Designing an antibody Fv against a PBDC1 homolog

A methionine sits among polar and acidic neighbours on a helix of the target, the protein PBDC1 homolog from leotiomyceta. The site also takes in the following loop and the end of another helix.

Target sequence: MSKPFNPEEAENLEDMEKQFAVKAVEHLMTYWAILEKVKGSQLRLTKQDDDIYNSFMEAFPDFDPAGTLVEDEMKSKAGKEKWRNWMMKWNKIDDFNFGTMIRTRADAEYDQDTTIFGVRMQFYAVEIARNRAGLNDWIYEKAQKASS

The binder is an antibody Fv with a heavy chain (HC) and a light chain (LC), each numbered sequentially. Residues without a chain label belong to the target.

Starting design: VH: DVQLQESGPSLVKPSQTLSLTCSVTGDSATYYYWSWIRKFPGNRLEYMGFVESRGRTEYNPSLKSRISITRDTSKNQYYLDLNSVTTEDTATYYCANGPPRYWGQGTLVTVSA VL: DIVLTQSPATLSVTPGNSVSLSCRASQSVGLVLHWYQQKSHESPRLLIKYADILLSGIPSRFSGSGSGTDFTLSINSVETEDFGMYFCQQRFGHQRTFGGGTKLEIK

This is the structural model for those sequences.
């Protein structure tokens, strides 16, 4: 794995933003590789997946794991506040606020048009729910078919 | 609250295009999928397809060569066009939103000479 | 294509008794299975999403269970307002398919 982002090594705001974005892409690429080797429905992302799932589904009762994330809604003033309030419950998870990329839909491959930049806690909320529902298992099935 | 209402012809001749409009009231920024679903005589439901807010569509493969679902956000409306209809397309047509959670009242369309 | 088979096609029950409606998928749909009720002259109404999550405003006598290929909708102590058609729907695949329905009718 590449080294964690260190803001003291960054020389300016632009450089910090570039390093943060690189870490997010590396995280998603690693996650995708794992999903190709292990069915998402059998995968745990944290030691607290069950608690995170239950808390998330309670806090976001309209969230649809099979649906499409709407970036404008998530990044709105109200959306940012709702996510921040929920995420702060999990601030003891080491990487909860690290950057990552989140697919807008569980049935999409990683692509510029189908990703949202977010934080690890948002990624955990969304991907735990998708994995629990079995919505990511096609990635594993597709990878097994291609290697046979 | 979201309210959906279908409108369009109740009778269409074979080989023509069936065109329906769904008018949405109470809408704001929160709706994921703008869907069309039909119910055949005999109570069989068929999911026809959807359009989402950025224009991406997905269609039932059995209809893919004949179907178009579009949206006009300025009018808060979305549309179904089904080409080359036959009597087998006679059904009650619903527009719907969400997984779907919100449904229109449905409109019966008969395809007959 | 994922085919959903509902059984029985018709279920006759005396109000007050409990019933279970079955939905079987031709291949795994994980938990991505929804249940709808449709009464005469009404539009379908979403009861349960993702196998077991009851929608707000739906009576607690309704519940869902199952995963993968076998799913059950249960109604504990059926009331007269519960009679009508019940459909399952999967949204796991690109083809979002419905089951053939179960008619719940008074015995």
């Amino acid at each position: 794995m590449s080294k964690p982002f260190n803001p003291e090594e960054a020389e300016n705001l632009e450089d910090m933003e570039k390093q943060f974005a690189v870490k997010a892409v590396e995280h998603l690429m690693t996650y995708w590789a794992i999903l190709e080797k292990v069915k998402g429905s059998q995968l745990r992302l944290t030691k607290q997946d069950d608690d995170i799932y239950n808390s998330f589904m309670e806090a976001f009762p309209d969230f649809d794991p099979a649906g499409t994330l709407v970036e404008d809604e998530m990044k709105s003033k109200a959306g940012k506040e709702k996510w921040r309030n929920w995420m702060m419950k999990w601030n003891k998870i080491d990487d909860f606020n690290f950057g990552t990329m989140i697919r807008t839909r569980a049935d999409a491959e990683y692509d510029q048009d189908t990703t949202i930049f977010g934080v690890r806690m948002q990624f955990y909320a969304v991907e735990i729910a998708r994995n629990r529902a079995g919505l990511n298992d096609w990635i594993y099935e597709k990878a097994q078919k291609a290697s046979s | 609250d979201v309210q959906l209402q279908e409108s369009g012809p109740s009778l269409v001749k074979p080989s023509q295009t069936l065109s329906l409009t769904c008018s949405v009231t109470g809408d704001s920024a929160t709706y994921y999928y703008w869907s069309w679903i039909r119910k055949f005589p005999g109570n069989r439901l068929e999911y026809m397809g959807f359009v989402e807010s950025r224009g991406r569509t997905e269609y039932n493969p059995s209809l893919k060569s004949r179907i178009s679902i579009t949206r006009d956000t300025s009018k808060n409306q979305y549309y179904l066009d089904l080409n080359s209809v036959t009597t087998e397309d006679t059904a009650t047509y619903y527009c719907a939103n969400g997984p779907p959670r919100y449904w229109g009242q449905g409109t019966l369309v008969t395809v007959s000479a | 294509d994922i085919v959903l088979t509902q059984s029985p096609a018709t279920l006759s029950v005396t109000p007050g008794n409990s019933v279970s409606l079955s939905c079987r998928a031709s291949q795994s749909v994980g938990l991505v299975l929804h249940w709808y009720q449709q009464k005469s002259h009404e539009s379908p109404r979403l009861l349960i999403k993702y196998a077991d999550i009851l929608l707000s405003g739906i009576p607690s006598r309704f519940s869902g269970s199952g995963s993968g290929t076998d799913f059950t909708l249960s109604i504990n102590s059926v009331e007269t307002e519960d009679f009508g058609m019940y459909f399952c729907q999967q949204r796991f695949g690109h083809q979002r398919t419905f089951g053939g329905g179960t008619k719940l009718e008074i015995k």

Each design is made from the best one so far, called the reference, and compared with it. All structures and binding outcomes here are computed, not measured.

Is predicted binding lost with LC I53F? No, it rises greatly. In CDR-L2, LC Ile53 only grazes Tyr53 and Met57, whereas phenylalanine lies against Asn54, Met57 and Glu58. The broad ring probably covers this helix better. Nearby, LC Lys49 gains contact with Met57, and LC Asp52 forms a salt bridge with Arg132. This design becomes the reference.

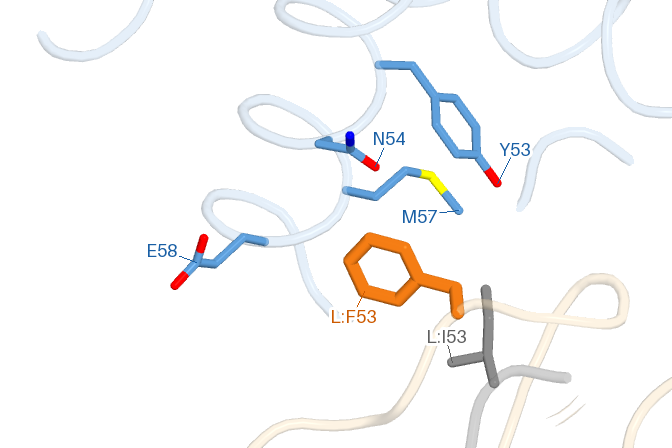
LC I53F, with the old side chain gray, the new one orange, and target residues Tyr53, Asn54, Met57 and Glu58 blue. Throughout, dashed lines are the polar contacts of just the one model drawn; the text follows the consensus of the predictions, so the two can differ.

Is HC E52D/LC G30A predicted to bind less well than the reference? Yes, far less well, and no reliable complex emerges. In the reference, HC Glu52 hydrogen-bonds to Thr68 and LC Gly30 brushes Ala133. Aspartate may fall short, or the added methyl may crowd CDR-L1; the effects cannot be separated.

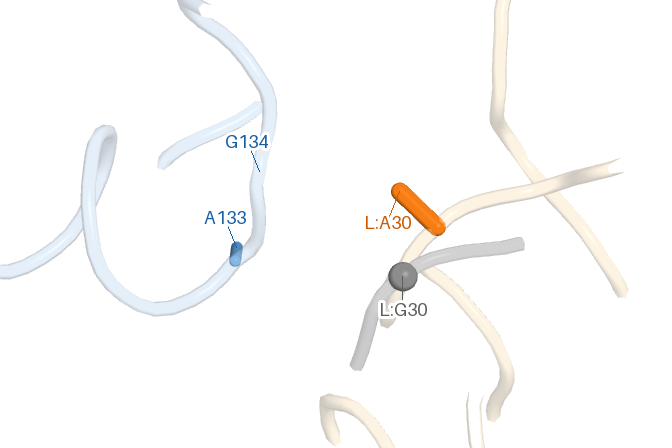
LC G30A beside target Ala133 and Gly134.

Does LC F92L show enhanced affinity in the model? No, it is sharply diminished. LC Phe92 in CDR-L3 touches Gly134 and Leu135 only lightly, yet the leucine variant cannot be placed with confidence. Such slight contacts do not explain so large a loss.

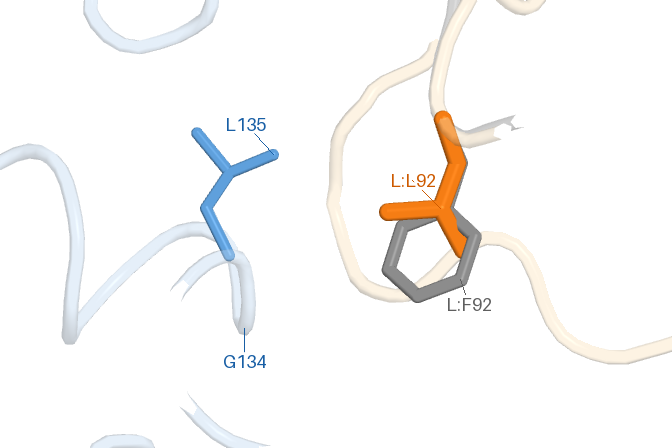
LC F92L with target Gly134 and Leu135.

Would HC R101Y/LC D52Y outcompete the reference? No, it is expected to lose badly. HC Arg101 rests on Pro61 and pairs with Asp62, while LC Asp52 pairs with Arg132. Neutral tyrosines can form neither salt bridge, which may be why no dependable binding arrangement appears.

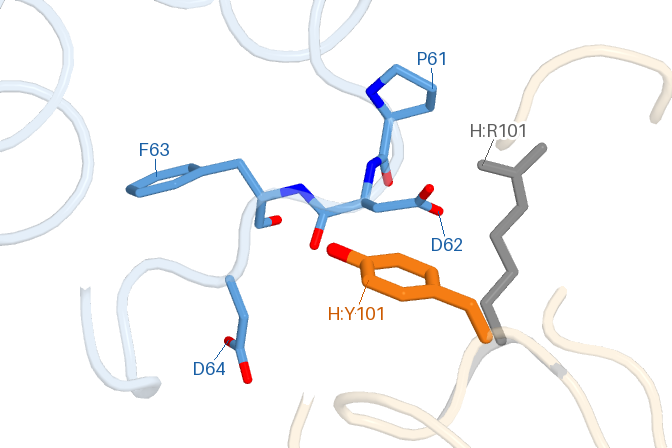
HC R101Y, overlaid on the reference pose, with target Pro61, Asp62, Phe63 and Asp64.

What is the expected outcome of LC V29W? Probably much weaker binding. LC Val29 scarcely reaches Ala133, and the variant's placement is uncertain. Little direct contact is at stake, so the bulky indole may instead distort CDR-L1 or collide with the target.

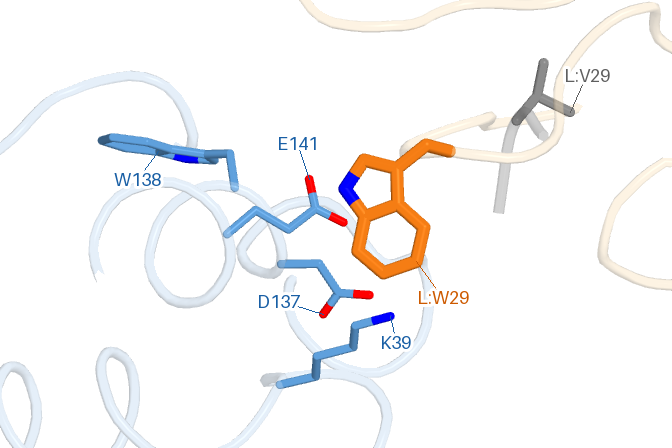
LC V29W, overlaid on the reference pose, with target Lys39, Asp137, Trp138 and Glu141.

Is binding lost with LC L31F? Yes, predicted binding declines steeply. LC Leu31 lies against Arg132 and Ala133, and its backbone hydrogen-bonds to that of Ala133. Phenylalanine yields no convincing complex, suggesting that a rigid ring fits this helix end poorly.

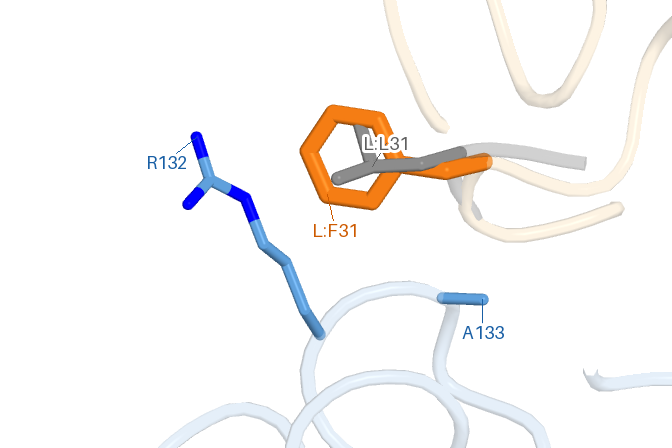
LC L31F next to target Arg132 and Ala133.

Does LC K49M/D52E bind less well than the reference in the model? Yes, much less well, with no trustworthy pose. The framework residue LC Lys49 touches Met57 and donates a hydrogen bond to the Pro61 backbone, which a methionine side chain cannot do. Lengthening LC Asp52 might also upset its salt bridge to Arg132. Either edit could be responsible.

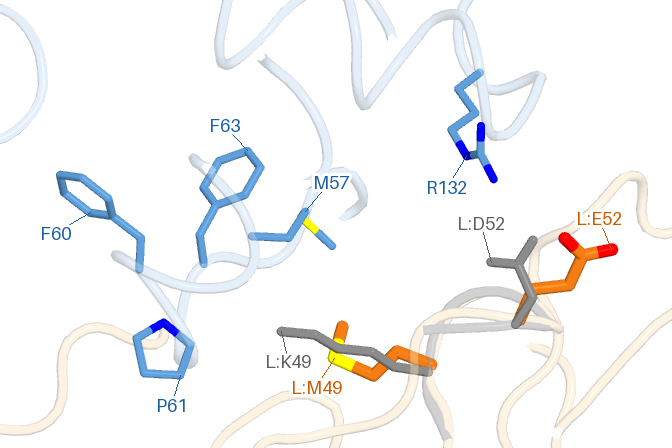
LC K49M/D52E, overlaid on the reference pose, with target Met57, Phe60, Pro61, Phe63 and Arg132.

Does LC L31R show higher computed affinity than the reference? Yes, it is enhanced. Arginine keeps leucine's contacts and adds a hydrogen bond to the Arg132 backbone. Its flexible chain and polar tip apparently suit the helix end, despite the nearby positive charge of Arg132. The edit is carried forward.

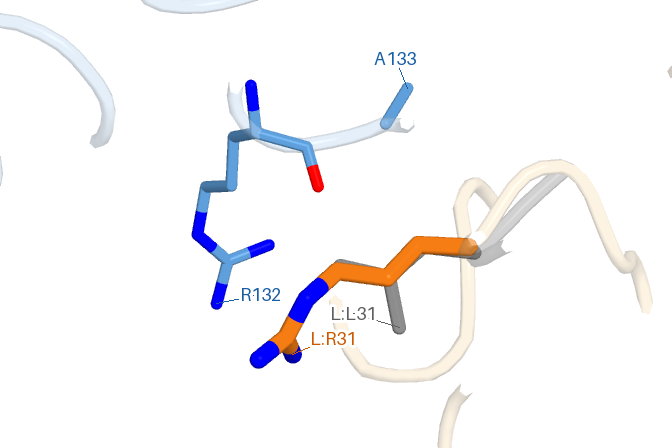
LC L31R next to target Arg132 and Ala133.

Would LC G30L outcompete the new reference? No, it is predicted to lose by a wide margin. Where glycine skims Ala133, leucine presses on Gly134 and Leu135. New contacts appear elsewhere, but HC Tyr33 and HC Glu52 lose their hydrogen bonds to Ala66 and Thr68, respectively. The extra bulk seems to shift the whole binder.

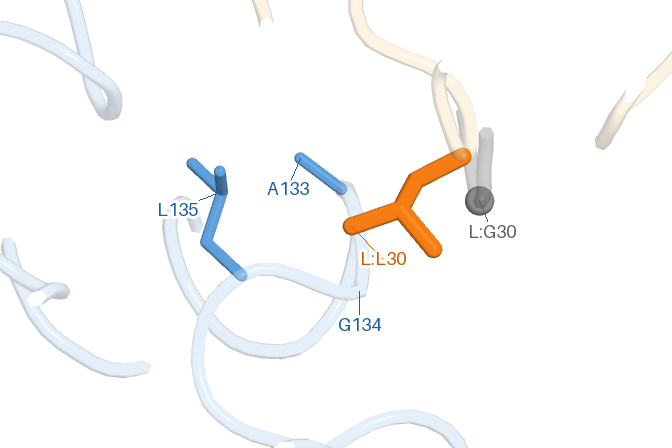
LC G30L with target Ala133, Gly134 and Leu135.

What is the expected outcome of HC Y31K? Probably unchanged binding. The CDR-H1 tyrosine rests on Leu69, while lysine just reaches Glu73. The hydrogen bond from HC Tyr33 to Ala66 and the contact of LC Val32 with Ala133 disappear at no evident cost. The reference stays.

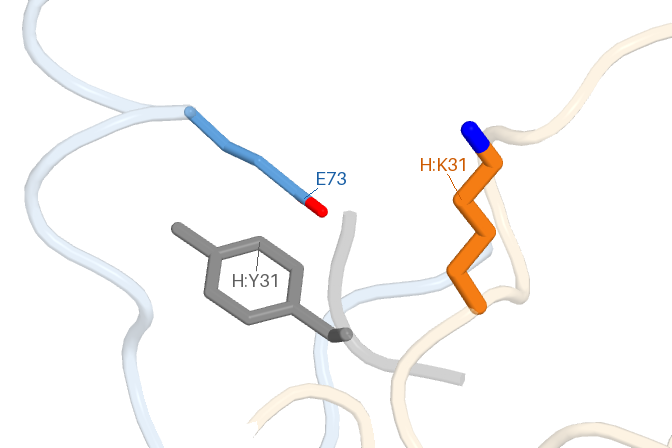
HC Y31K near target Glu73, with the old binder overlaid on the new pose.

Is modelled binding lost with LC F53L? Yes, it falls sharply. Phenylalanine covers Met57 and Glu58, whereas leucine sits against Tyr53 and Met57. As with the original isoleucine, a branched aliphatic group appears a poor substitute for a flat ring.

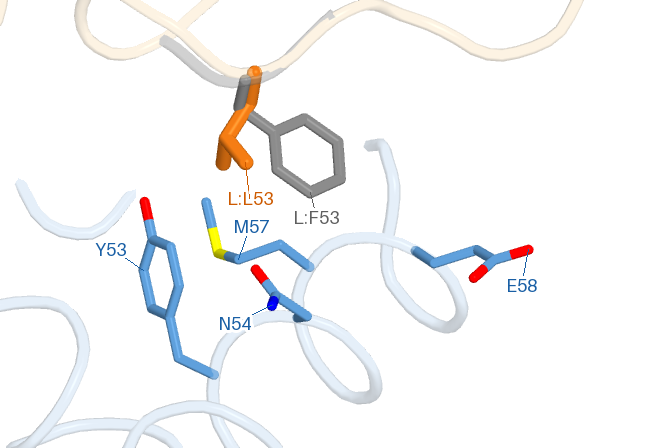
LC F53L with target Tyr53, Asn54, Met57 and Glu58.

Is HC T30V predicted to bind less well than the reference? No, about as well. HC Thr30 grazes Val70 and Glu73, and valine makes no lasting contact, as might suit a position at the rim. HC Tyr33 again loses its bond to Ala66. The edit is not kept.

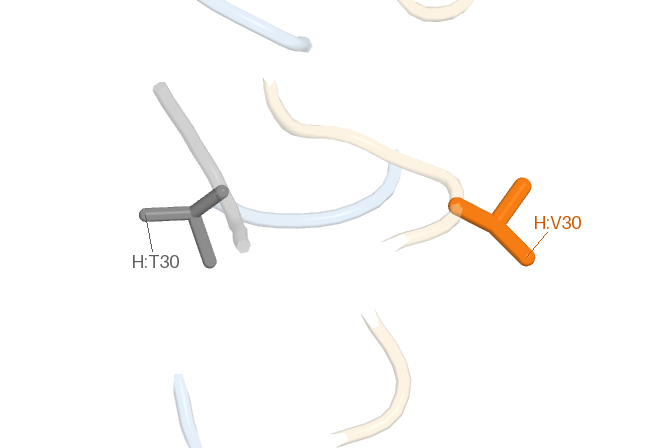
HC T30V, with the old binder overlaid on the new pose and no target residue close enough to draw.

Does HC P99M/LC R91S show enhanced predicted affinity? Yes, it does. In CDR-H3, HC Pro99 has no persistent contact, but methionine lies against Asp64. Meanwhile, LC Arg91 gives up its salt bridge to Asp64, leaving a serine that brushes Ala66. The new packing may outweigh the lost charge pair, though neither edit can be credited alone. Both enter the reference.

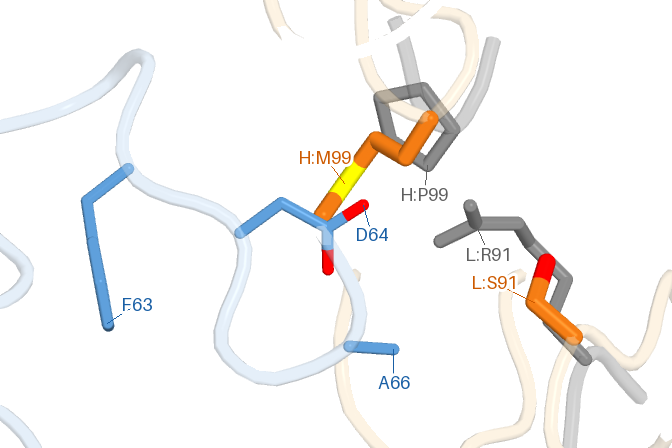
HC P99M/LC R91S around target Phe63, Asp64 and Ala66.

Would HC S53Y/LC G93E outcompete this reference? Plausibly not; they look evenly matched in the model. Tyrosine meets Val70 more fully than serine does, but HC Arg54 loses its salt bridge to Asp72, perhaps cancelling the gain. LC position 93 makes no regular contact either way. Neither edit is kept.

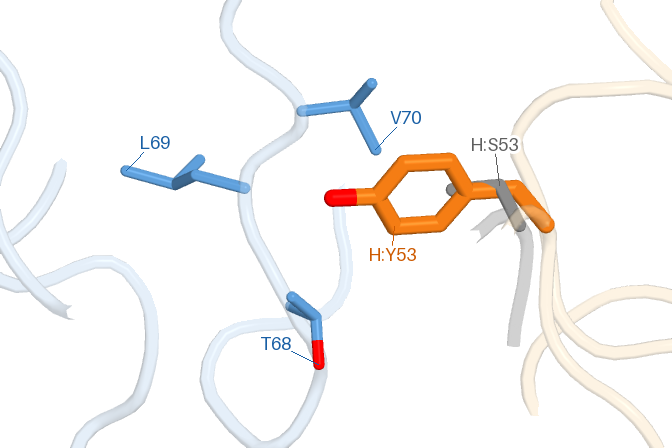
HC S53Y beside target Thr68, Leu69 and Val70.

What is the expected outcome of LC F53R? Probably diminished binding. Arginine retains contact with Met57 and hydrogen-bonds to Asn54, but the ring's contact with Glu58 goes, and LC Lys49 leaves Met57. The polar bonds seem to repay only part of the lost aromatic packing.

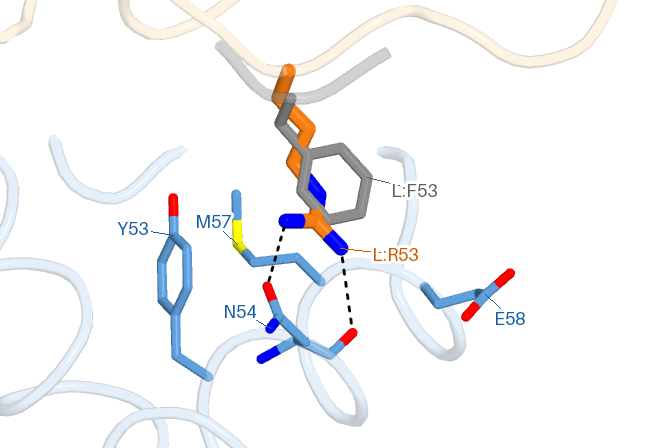
LC F53R with target Tyr53, Asn54, Met57 and Glu58.

Is binding lost with HC Y31V/S53T? No, it is predicted to be preserved. HC Tyr31 lightly touches Val70 and Glu73 in this reference, while valine settles against Asp62. Threonine, like serine, only skims Val70. Both positions appear tolerant, and the reference stands.

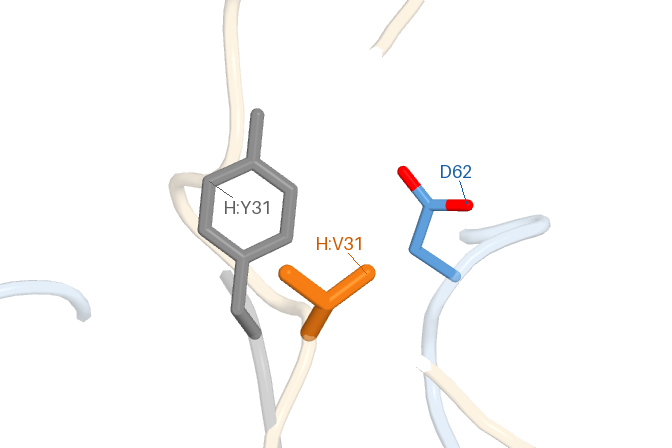
HC Y31V near target Asp62.

Does HC Y32I/LC Y50I bind less well than the reference? Yes, computed binding is weaker. LC Tyr50 hydrogen-bonds to Asp64 and the Ala66 backbone while resting on Pro65 and Ala133. Isoleucine touches Met57 and Pro65 but makes neither bond. HC position 32 merely exchanges faint contacts, so the LC edit is the likelier cause, though it is not tested alone.

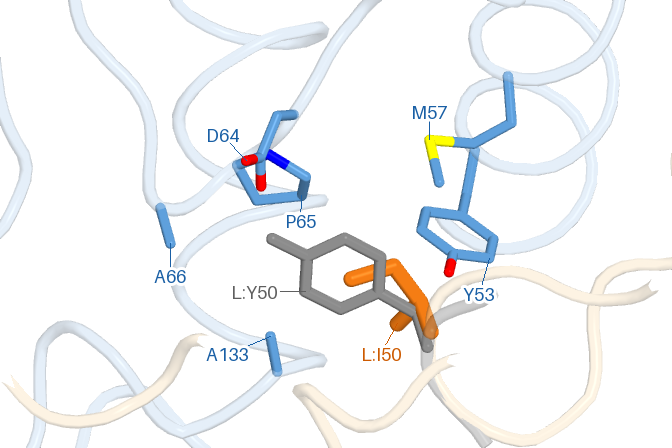
LC Y50I among target Tyr53, Met57, Asp64, Pro65, Ala66 and Ala133.

The best design overall combines HC P99M with LC I53F/L31R/R91S. It is predicted to bind far better than the start, and its interface is modelled with confidence.

Final design: VH: DVQLQESGPSLVKPSQTLSLTCSVTGDSATYYYWSWIRKFPGNRLEYMGFVESRGRTEYNPSLKSRISITRDTSKNQYYLDLNSVTTEDTATYYCANGMPRYWGQGTLVTVSA VL: DIVLTQSPATLSVTPGNSVSLSCRASQSVGRVLHWYQQKSHESPRLLIKYADFLLSGIPSRFSGSGSGTDFTLSINSVETEDFGMYFCQQSFGHQRTFGGGTKLEIK

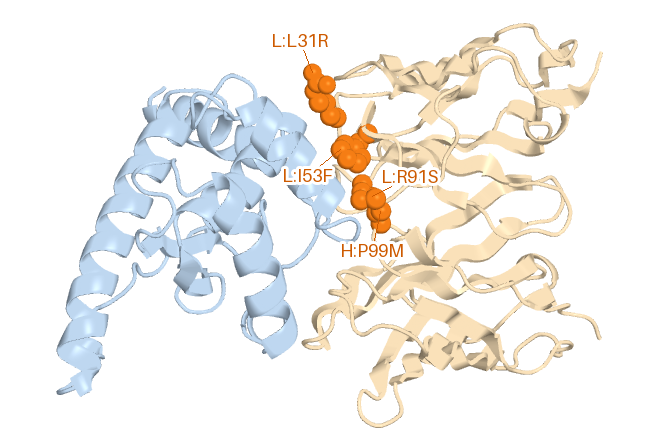
The final complex, with the target pale blue, the binder pale orange and side chains that differ from the start as orange spheres.

Against this target, the predictions favor an aromatic ring at LC position 53, over Met57 and Glu58, and a flexible arginine at LC position 31, against Arg132 and Ala133. Near Asp64, they favor HC Met99 together with LC Ser91.

They also favor keeping the polar contacts along the target's loop: LC Lys49 to Pro61, HC Arg101 to Asp62, LC Tyr50 to Asp64 and Ala66, and HC Glu52 to Thr68. The same goes for the salt bridge from LC Asp52 to Arg132, although the evidence for all of these comes from paired edits.

Predicted binding suffers with bulky residues at LC positions 29 and 30, phenylalanine at LC position 31, or leucine in place of LC Phe53 or LC Phe92. HC positions 30, 31 and 53 accept the substitutions tried but offer no computed gain.